# Fitting a nanobody to the polar face of an acyltransferase

A surface rich in charged and polar groups is awkward to bind, because water already serves it well. This site on an acyltransferase from Alphaproteobacteria mixes carboxylates, lysines and histidines with a few nonpolar side chains, spread over strands and loops. A binder has to compensate for the water it displaces while finding something to pack against.

Target sequence: MLRSEFLPVRARMRIMRWIGYDIHPSACIWSGAILRSKKLHLGPHAFINIGFFFDGHDHLEIAENVRIGQFVRVLTATHEIGPPDQRCLVGVRSGPVSISKGCWICSSVTILPNINVAEGCVIAAGAVVTRTTTPNGLYAGVPARLVRLLNGHATTTNISQPC

Starting nanobody (VHH): QVQLQESGGGLVQPGGSLRLSCAASGSFSDIRVMGWYRQVPGKERELVATINSKRKKYFADSARGRFTISRGNAKNTVYLQMNNLKPEDTAVYYCWSFAAGGSHGNTWGQGTQVTVSS

Computed backbone of the complex, before any changes:
């Protein structure tokens, strides 16, 4: 027998918007996403591949034309570092995350709290973004570092996304 | 290039009230979310309250019931009314916004000091 996990993507996206998620009608989230709060905005033509994780403690803003690969994690919470006998103090601290227009966040990237991924960036697979980026950079590694600058001028008008 | 200007901080006695204001200026197409964070020296910044363009509000547990947040449409402003202030509310309060379009992203104000002390 078929399980409810076969719900069509468009129907799932419509239900999510109905219950109060701020997701643009042209945006798409594929299966397996864990969204721990509704403090999320997903802009026009944004696309999130399978297995996305958002911890929900603070705001996540995803701008237009952002493409997010499989198993990307966005963390908006942290704890204070305590003394040697309890490094992880009780009490959650939060910091918002934004992913600006046109970014490509490759698979298995982790983004830490209080980070802006600036417009036009590519974040290579498996990177851990620990600092706000500058625009139009290719970032890679753990911690992610600027590898090179990319072309900064827009040359395309094709913004269609499969959903 | 969104710029945020806070005002309204100051010294107040326990149980008192303050109203913080933040105005956005500069080049932007849409400010989607505005709000307030606070930071005690030596600690990380924490969310206090935010309000989106549809006027949906989010509050930290410590602020719920004591603080209110509102947003002016035409002025791109956000207001935080803080009532029944306690010494633990003493912090630097930062305005925060996210503006859509171009390279506007996250923007932080310079901060305004709120001190609750007798």
């Amino acid at each position: 027998m078929l399980r409810s996990e076969f719900l069509p993507v468009r129907a799932r996206m419509r239900i999510m918007r109905w219950i109060g998620y701020d997701i643009h009608p042209s945006a798409c989230i594929w299966s397996g996403a864990i969204l721990r709060s509704k403090k999320l905005h997903l802009g026009p033509h944004a696309f999130i591949n399978i297995g996305f994780f958002f911890d929900g403690h603070d705001h996540l803003e995803i701008a237009e034309n952002v493409r997010i690969g499989q198993f990307v994690r966005v963390l908006t919470a942290t704890h204070e570092i305590g003394p040697p006998d309890q490094r992880c103090l009780v009490g959650v601290r939060s910091g918002p995350v934004s992913i600006s227009k046109g970014c490509w966040i490759c698979s298995s990237v982790t983004i830490l709290p209080n980070i802006n991924v600036a417009e036009g960036c590519v974040i290579a697979a498996g990177a851990v973004v620990t600092r706000t980026t500058t625009p139009n950079g290719l970032y890679a590694g753990v911690p992610a570092r600027l590898v090179r600058l990319l072309n900064g001028h827009a040359t395309t008008t094709n913004i269609s996304q499969p959903c | 290039q969104v710029q945020l200007q806070e005002s309204g901080g100051g010294l107040v006695q326990p149980g008192g009230s303050l109203r913080l204001s933040c105005a956005a200026s500069g080049s932007f197409s849409d400010i989607r979310v505005m709000g307030w964070y606070r930071q005690v020296p030596g600690k990380e910044r924490e969310l206090v309250a935010t309000i989106n363009s549809k006027r949906k509000k989010y509050f930290a547990d410590s602020a719920r019931g004591r603080f209110t947040i509102s947003r002016g449409n035409a002025k791109n402003t956000v207001y935080l009314q803080m009532n029944n202030l306690k010494p633990e509310d003493t912090a630097v309060y930062y305005c925060w916004s996210f503006a859509a379009g171009g390279s506007h992203g996250n923007t932080w104000g310079q901060g305004t000091q709120v001190t609750v002390s007798s």

Residues are numbered sequentially along each chain, without an antibody numbering scheme. Every structure here was computed, as was every verdict on whether binding rose, fell or held steady; nothing was measured.

In the starting model, the binder's CDR1 placed Arg32 against target His41 and Glu61. From CDR2, Thr50 and Tyr58 met target His59, while CDR3 laid Trp96 on target His59 and Pro96, and Phe98 on target Glu61 and Ser98. The framework also took part, reaching target Asp58, Glu80, Arg93 and Pro96. Each trial altered the incumbent, meaning the best design so far, and was compared with it.

## Trial 1: His104 to Ser

Changing His104 to Ser in CDR3 left predicted affinity about the same. Neither side chain held a lasting contact with the target, so removing the imidazole presumably cost little. A backbone hydrogen bond between binder Glu44 and target Glu80 also disappeared. The starting design remained the incumbent.

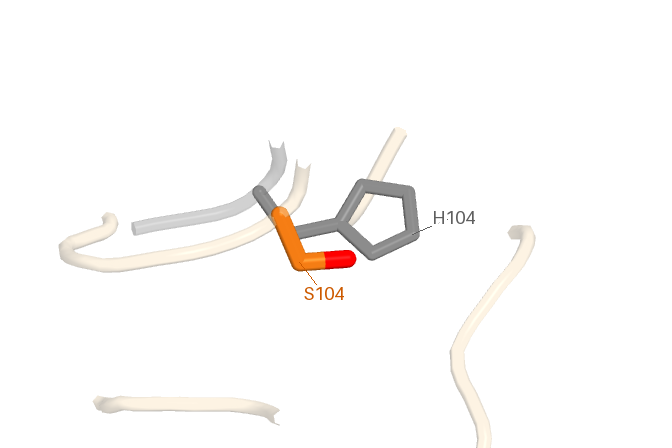
His104 to Ser, with the old side chain gray and the new one orange; target residues, blue in these close-ups, are too distant to appear here. Dashes in these pictures mark polar contacts in a single prediction; the text follows the consensus of the predictions, so the two can differ.

## Trial 2: Phe98 to Asp and Ser103 to Thr

With Phe98 to Asp and Ser103 to Thr, both in CDR3, predicted affinity decreased sharply. Phe98 had rested against target Glu61 and Ser98, and Ser103 against target Glu119. The variant could not be placed reliably on the target. A carboxylate beside Glu61 could have been repelled, but the two substitutions were not tested separately. Both were discarded.

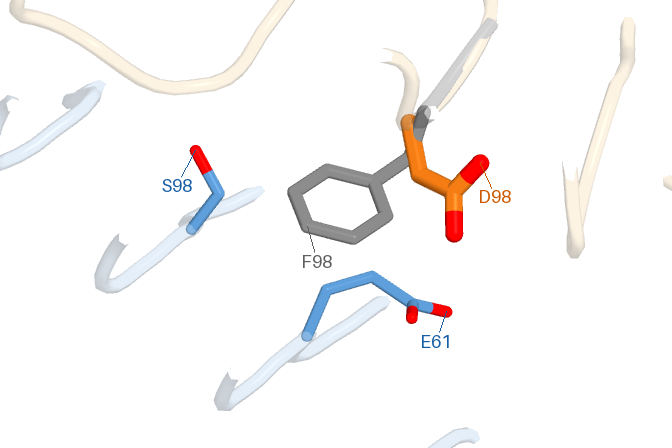
Phe98 to Asp with target Glu61 and Ser98, the variant overlaid on the earlier design's pose.

## Trial 3: Tyr58 to Ser and Phe98 to Asn

Tyr58 to Ser in CDR2, together with Phe98 to Asn, gave a poorer predicted binder. Tyr58 had lain against target Lys39 and His59 and hydrogen-bonded to the backbone of Lys38; serine offered only a hydrogen bond to Lys39. The new Asn98 merely grazed target Glu61. Binder Thr50 also lost its hydrogen bond to target His59, and binder Lys54 its salt bridge to target Asp22. Shrinking both rings probably removed useful packing, and the pair was dropped.

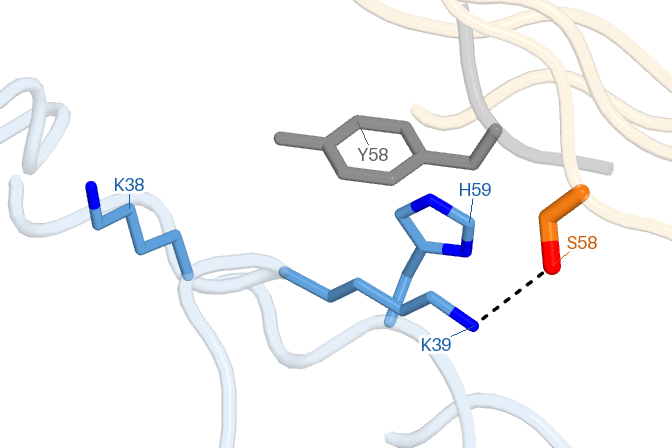
Tyr58 to Ser beside target Lys38, Lys39 and His59.

## Trial 4: Gly102 to Ser and His104 to Ser

Gly102 to Ser and His104 to Ser, both in CDR3, made little difference to predicted affinity. Position 102 gave up faint contacts with target Lys101 and Glu119, while Ser104 brushed target Ser100 and Asn116. Binder Val33 settled against target Glu61, and binder Glu44 lost both its backbone hydrogen bond to target Glu80 and its proximity to that like charge. The incumbent stayed.

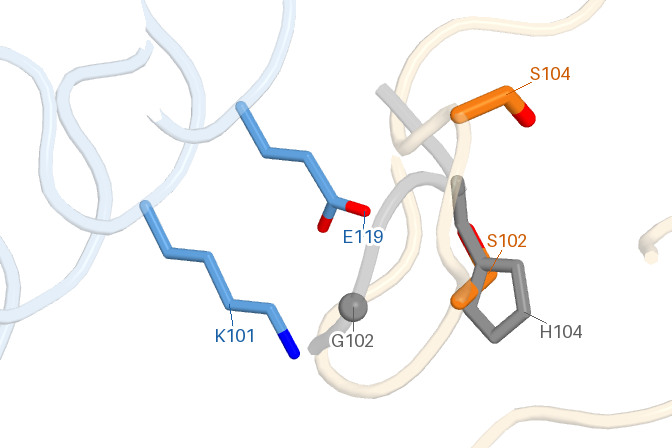
Gly102 to Ser and His104 to Ser, with target Lys101 and Glu119.

## Trial 5: Thr50 to Gly and Asn106 to Asp

Combining Thr50 to Gly in CDR2 with Asn106 to Asp in CDR3 produced a much poorer predicted binder. Thr50 had touched and hydrogen-bonded to target His59, and Asn106 had hydrogen-bonded to target Ser98. No dependable binding geometry emerged for the variant. Glycine removes a side chain, and aspartate swaps an amide donor for a charge, so either could have been responsible. Neither was kept.

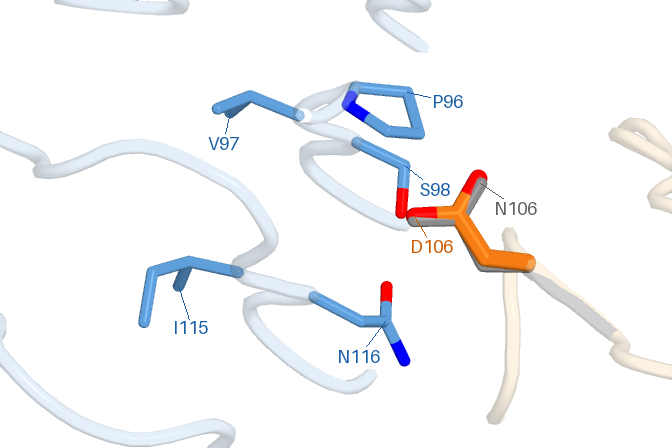
Asn106 to Asp, overlaid on the earlier design's pose, with target Pro96, Val97, Ser98, Ile115 and Asn116.

## Trial 6: Phe98 to Met

Predicted affinity increased when Phe98 was changed to Met. The ring had contacted target Glu61 and Ser98, whereas methionine lay against His59 and Glu61. Binder Val33 also reached target His59, and binder Glu44 no longer sat close to the like charge of target Glu80. A flexible, nonpolar side chain may follow this surface better than a rigid ring. The Met98 design became the incumbent.

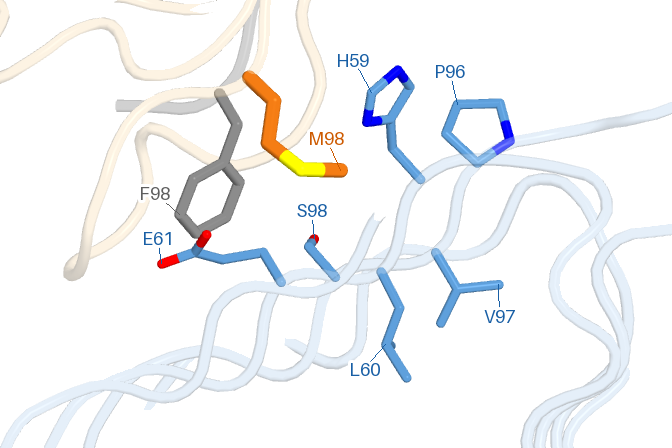
Phe98 to Met among target His59, Leu60, Glu61, Pro96, Val97 and Ser98.

## Trial 7: Lys54 to Tyr

Changing Lys54 to Tyr in CDR2 made a poorer predicted binder. In the incumbent, the lysine only skimmed target Asp22, and tyrosine did the same. Elsewhere, binder Tyr58 lost its packing against target His59, and binder Glu44 again approached target Glu80. Even a loosely held positive charge may be useful near an aspartate, though those other shifts could also explain the decrease. Lys54 was retained.

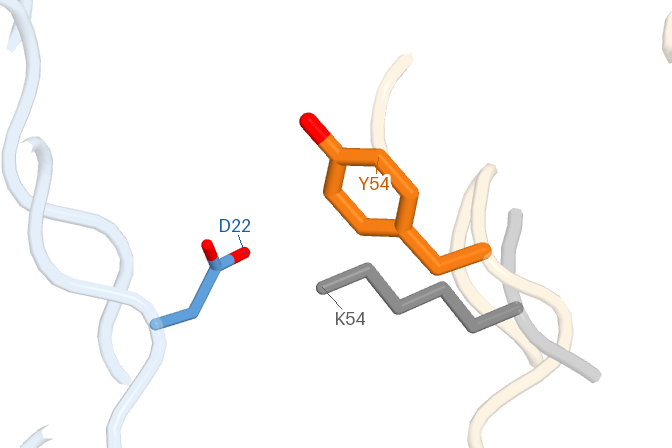
Lys54 to Tyr near target Asp22.

## Trial 8: Ala100 to Val

Ala100 to Val in CDR3 left predicted affinity essentially unchanged. Valine turned a glancing contact with target Glu61 into proper packing. Covering more of a charged residue with hydrocarbon may cost as much in lost hydration as it returns. The incumbent kept its alanine.

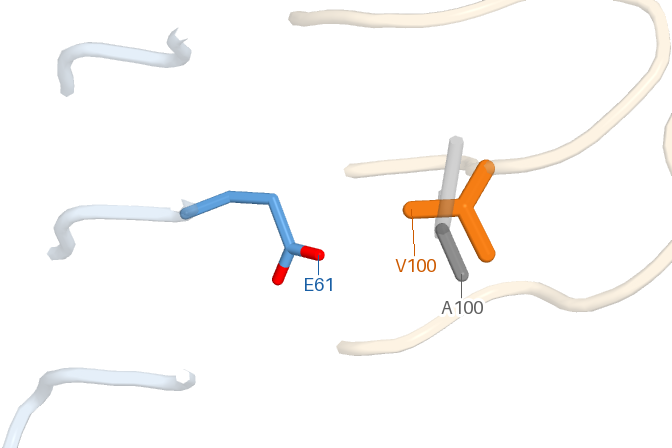
Ala100 to Val next to target Glu61.

## Trial 9: Asn106 to Phe

Asn106 to Phe yielded a better predicted binder. In the incumbent, asparagine had touched target Pro96 and Asn116, hydrogen-bonding to the former's backbone and to the latter. Phenylalanine gave up those side-chain bonds but kept the link from its own backbone to Asn116, and its ring spread across target Pro96, Val97, Asn114, Ile115 and Asn116. Covering this partly nonpolar patch was apparently worth more than the amide's bonds. Phe106 joined Met98 in the incumbent.

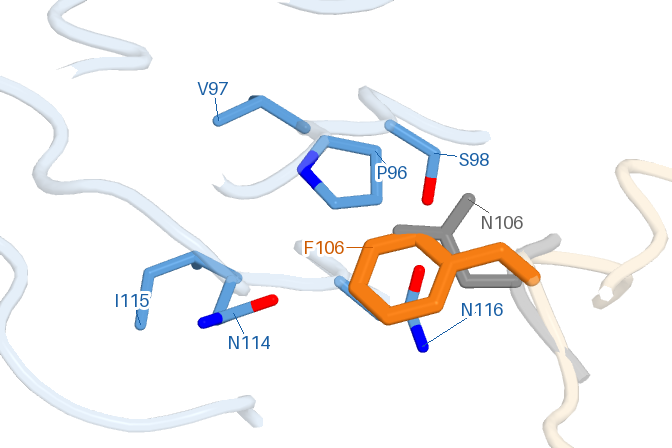
Asn106 to Phe with target Pro96, Val97, Ser98, Asn114, Ile115 and Asn116.

## Trial 10: Gly102 to Ser

On its own, Gly102 to Ser had no clear effect on predicted affinity. Glycine had been at the fringe of target Ser100, Lys101 and Glu119, and serine made no persistent contact. Those light touches seemed to contribute little, and the substitution was not adopted.

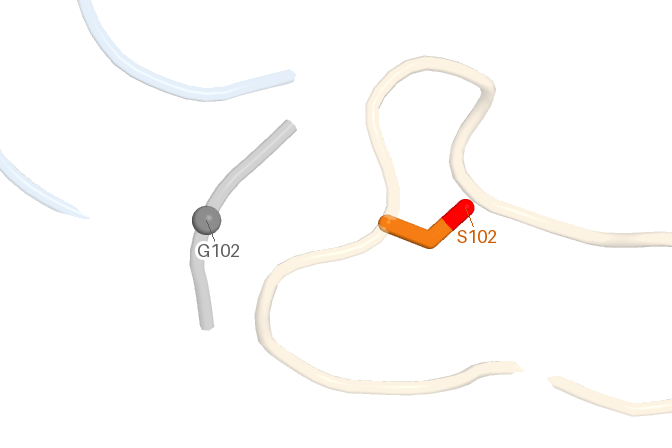
Gly102 to Ser, with the old binder overlaid on the new pose and no target residue near enough to draw.

## Trial 11: Thr50 to Pro and Phe106 to Ala

Predicted affinity decreased steeply with Thr50 to Pro and Phe106 to Ala. The variant's position on the target was too uncertain to assign contacts. Proline lacks the hydroxyl that threonine offered to target His59 and can distort a strand, while alanine is too short to span the target patch around Pro96 and Ile115. Either loss could have mattered, and the incumbent stood.

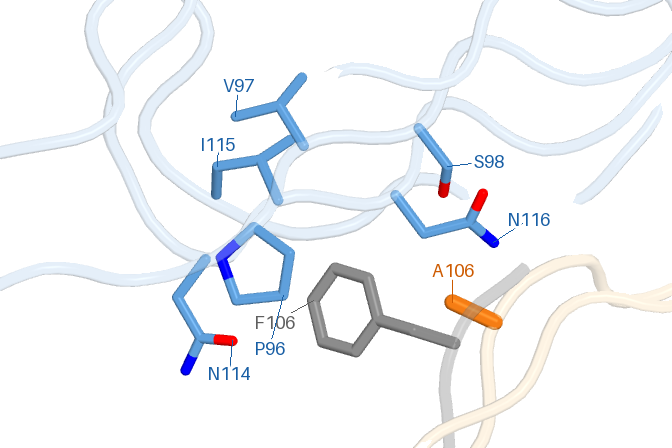
Phe106 to Ala with target Pro96, Val97, Ser98, Asn114, Ile115 and Asn116.

## Trial 12: Tyr58 to Arg and Phe106 to Tyr

Pairing Tyr58 to Arg with Phe106 to Tyr gave a far poorer predicted binder. Arginine still touched target Lys39 but lost His59 and the hydrogen bond to the Lys38 backbone, and it brought positive charge toward those lysines. Tyr106 retained much of the ring's packing and added hydrogen bonds to the backbone of target Pro96, Asn114 and Ile115. The contacts cast more suspicion on arginine, although burying a hydroxyl also has a price. Both were rejected.

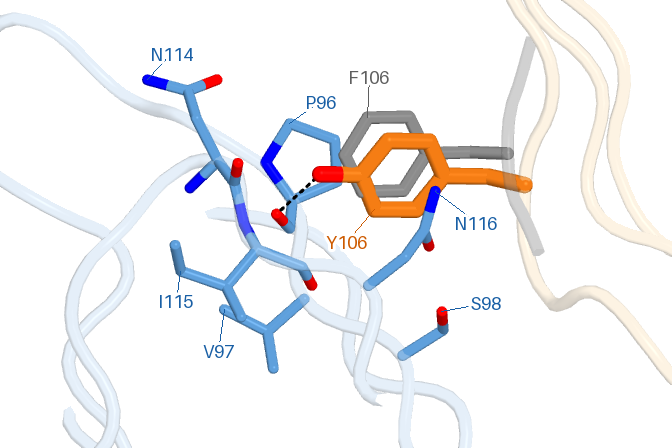
Phe106 to Tyr with target Pro96, Val97, Ser98, Asn114, Ile115 and Asn116.

## Trial 13: Trp96 to Asp

Trp96 to Asp in CDR3 caused a large decrease in predicted affinity. The indole had bridged target His59 and Pro96, whereas aspartate hardly reached Pro96 and missed His59. The likely cost was a broad packing surface replaced by a small, charged group in the middle of the interface. Trp96 stayed.

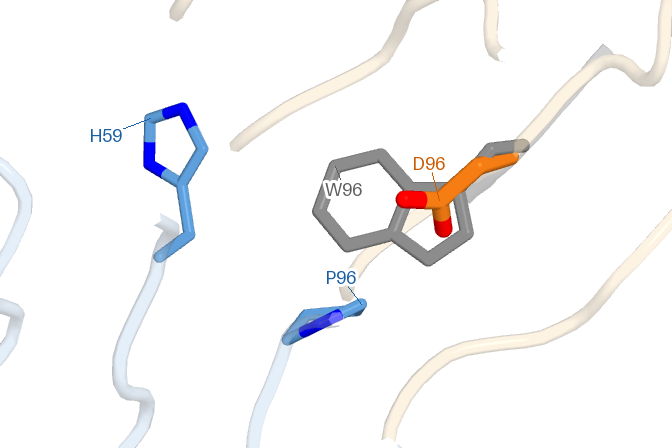
Trp96 to Asp with target His59 and Pro96.

## Trial 14: Phe28 to Ile and Asn52 to Thr

Phe28 to Ile in CDR1 and Asn52 to Thr in CDR2 together made a better predicted binder. Neither position was in sustained contact with the target, before or after, so the contacts do not explain the gain. An effect on loop shape is possible, but neither substitution can be credited alone. Both entered the incumbent, alongside Met98 and Phe106.

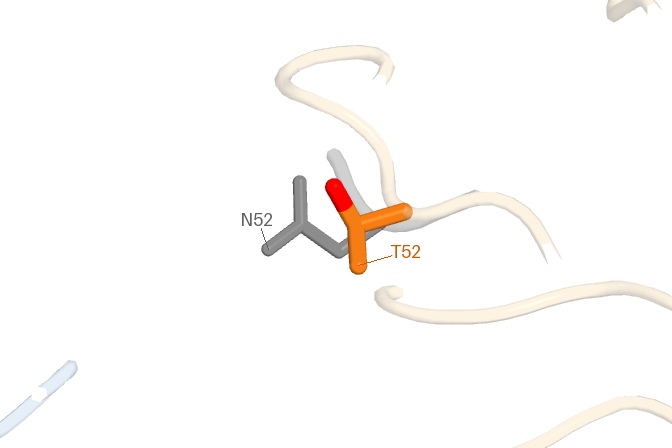
Asn52 to Thr, with no target residue close enough to be shown.

## Trial 15: His104 to Ser

In this background, His104 to Ser left predicted affinity level. Where histidine had no regular partner, serine touched and hydrogen-bonded to target Ser100. Binder Lys54 formed a salt bridge with target Asp22, and the backbone of binder Gly105 bonded to target Ser98. These polar contacts may simply have replaced bonds to water. The incumbent was unchanged.

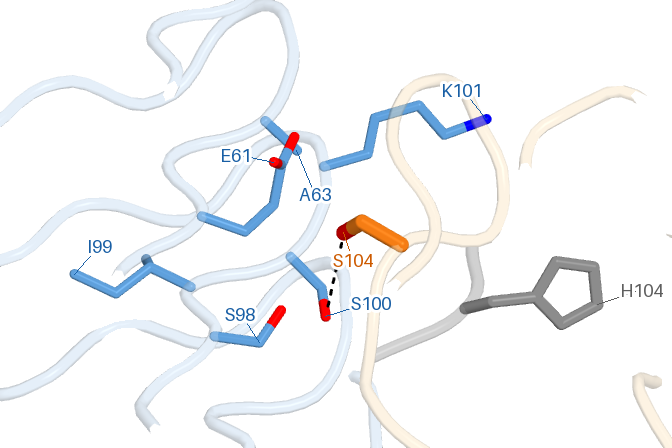
His104 to Ser with target Glu61, Ala63, Ser98, Ile99, Ser100 and Lys101.

## Trial 16: Tyr58 to Trp

Tyr58 to Trp gave a comparable predicted binder. Tryptophan preserved the packing against target Lys39 and His59 and extended it to Lys38. New backbone hydrogen bonds also joined binder Ser103 to target Glu119, and binder Gly105 to target Ser98 and Asn116. Either aromatic ring seemed adequate here, and the incumbent kept tyrosine.

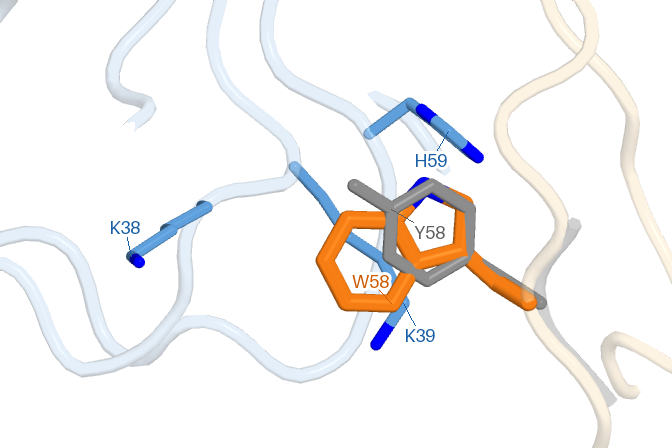
Tyr58 to Trp beside target Lys38, Lys39 and His59.

## Trial 17: Arg32 to Gly and Gly101 to Pro

With Arg32 to Gly in CDR1 and Gly101 to Pro in CDR3, predicted affinity decreased. Removing arginine erased its packing against target His41 and its salt bridge with target Glu61. Proline, which has no backbone NH, lost glycine's hydrogen bond to Glu61 and only brushed that residue and target Ala63. Both substitutions took a partner from the same carboxylate, a plausible shared cause. Neither was carried forward.

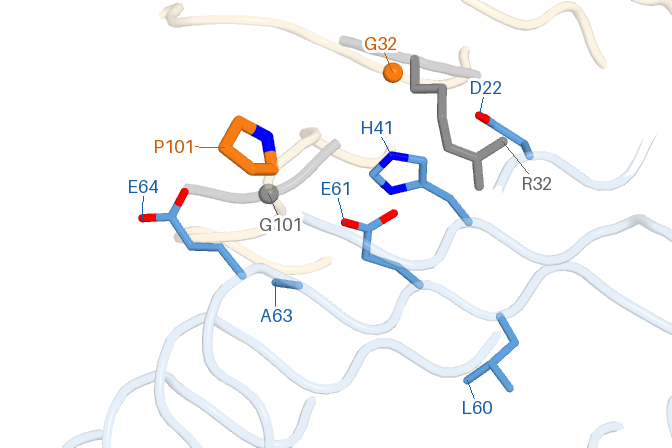
Arg32 to Gly and Gly101 to Pro with target Asp22, His41, Leu60, Glu61, Ala63 and Glu64.

## Trial 18: Gly102 to Asn and Phe106 to Leu

Gly102 to Asn combined with Phe106 to Leu was a much poorer predicted binder. Position 102 lost faint contacts with target Ala63, Glu64 and Lys101. Leucine touched only target Ser98, giving up the rest of the ring's patch and the backbone hydrogen bond to Asn116. Binder Glu44 also lost its backbone bond to target Glu80. The vacated patch is the likelier cause, though leucine was not tested alone. The incumbent held.

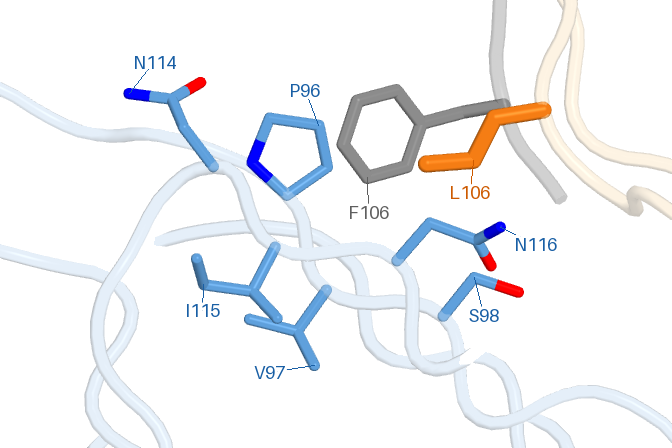
Phe106 to Leu with target Pro96, Val97, Ser98, Asn114, Ile115 and Asn116.

## The final design

The best design was the one from trial 14, carrying Phe28 to Ile, Asn52 to Thr, Phe98 to Met and Asn106 to Phe. It was a far better predicted binder than the starting nanobody, and its interface was modelled with confidence.

Final sequence: QVQLQESGGGLVQPGGSLRLSCAASGSISDIRVMGWYRQVPGKERELVATITSKRKKYFADSARGRFTISRGNAKNTVYLQMNNLKPEDTAVYYCWSMAAGGSHGFTWGQGTQVTVSS

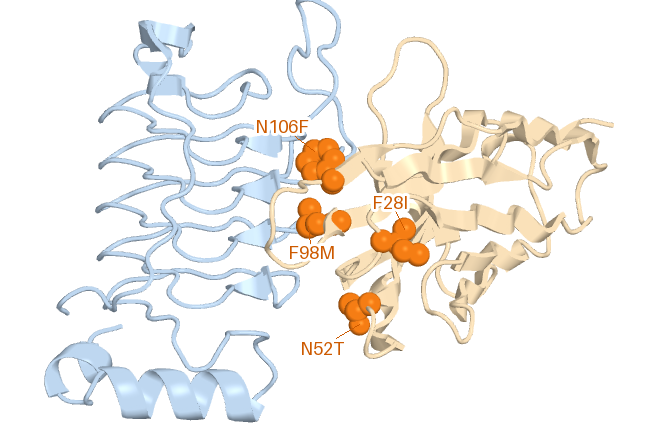
The whole final complex, with the target pale blue, the binder pale orange and the side chains that differ from the start as orange spheres.

## What this target wants from a binder

The predictions favor large, uncharged side chains around target His59 and Pro96. On the binder, that means tryptophan at 96, flexible methionine at 98, and phenylalanine at 106 to cover target Pro96 to Ser98 and Asn114 to Asn116. At binder position 58, tyrosine or tryptophan suits target Lys39 and His59.

Around that core, they favor keeping binder Arg32 and the Gly101 backbone as partners for target Glu61, and Thr50 for target His59, although these were changed only in pairs. Binder Lys54 was preferable to tyrosine near target Asp22. The framework's Tyr37, Glu44, Glu46 and Trp108 also contacted the target in the final model, but went untested.

The predictions argue against aspartate at binder position 96 and, on the weaker evidence of paired substitutions, against small or charged replacements at 58, 98 and 106. Extra contacts at binder positions 100 and 104 brought no clear benefit. Added hydrogen bonds were a poor guide to predicted affinity here, while well-fitted nonpolar packing was a more useful one.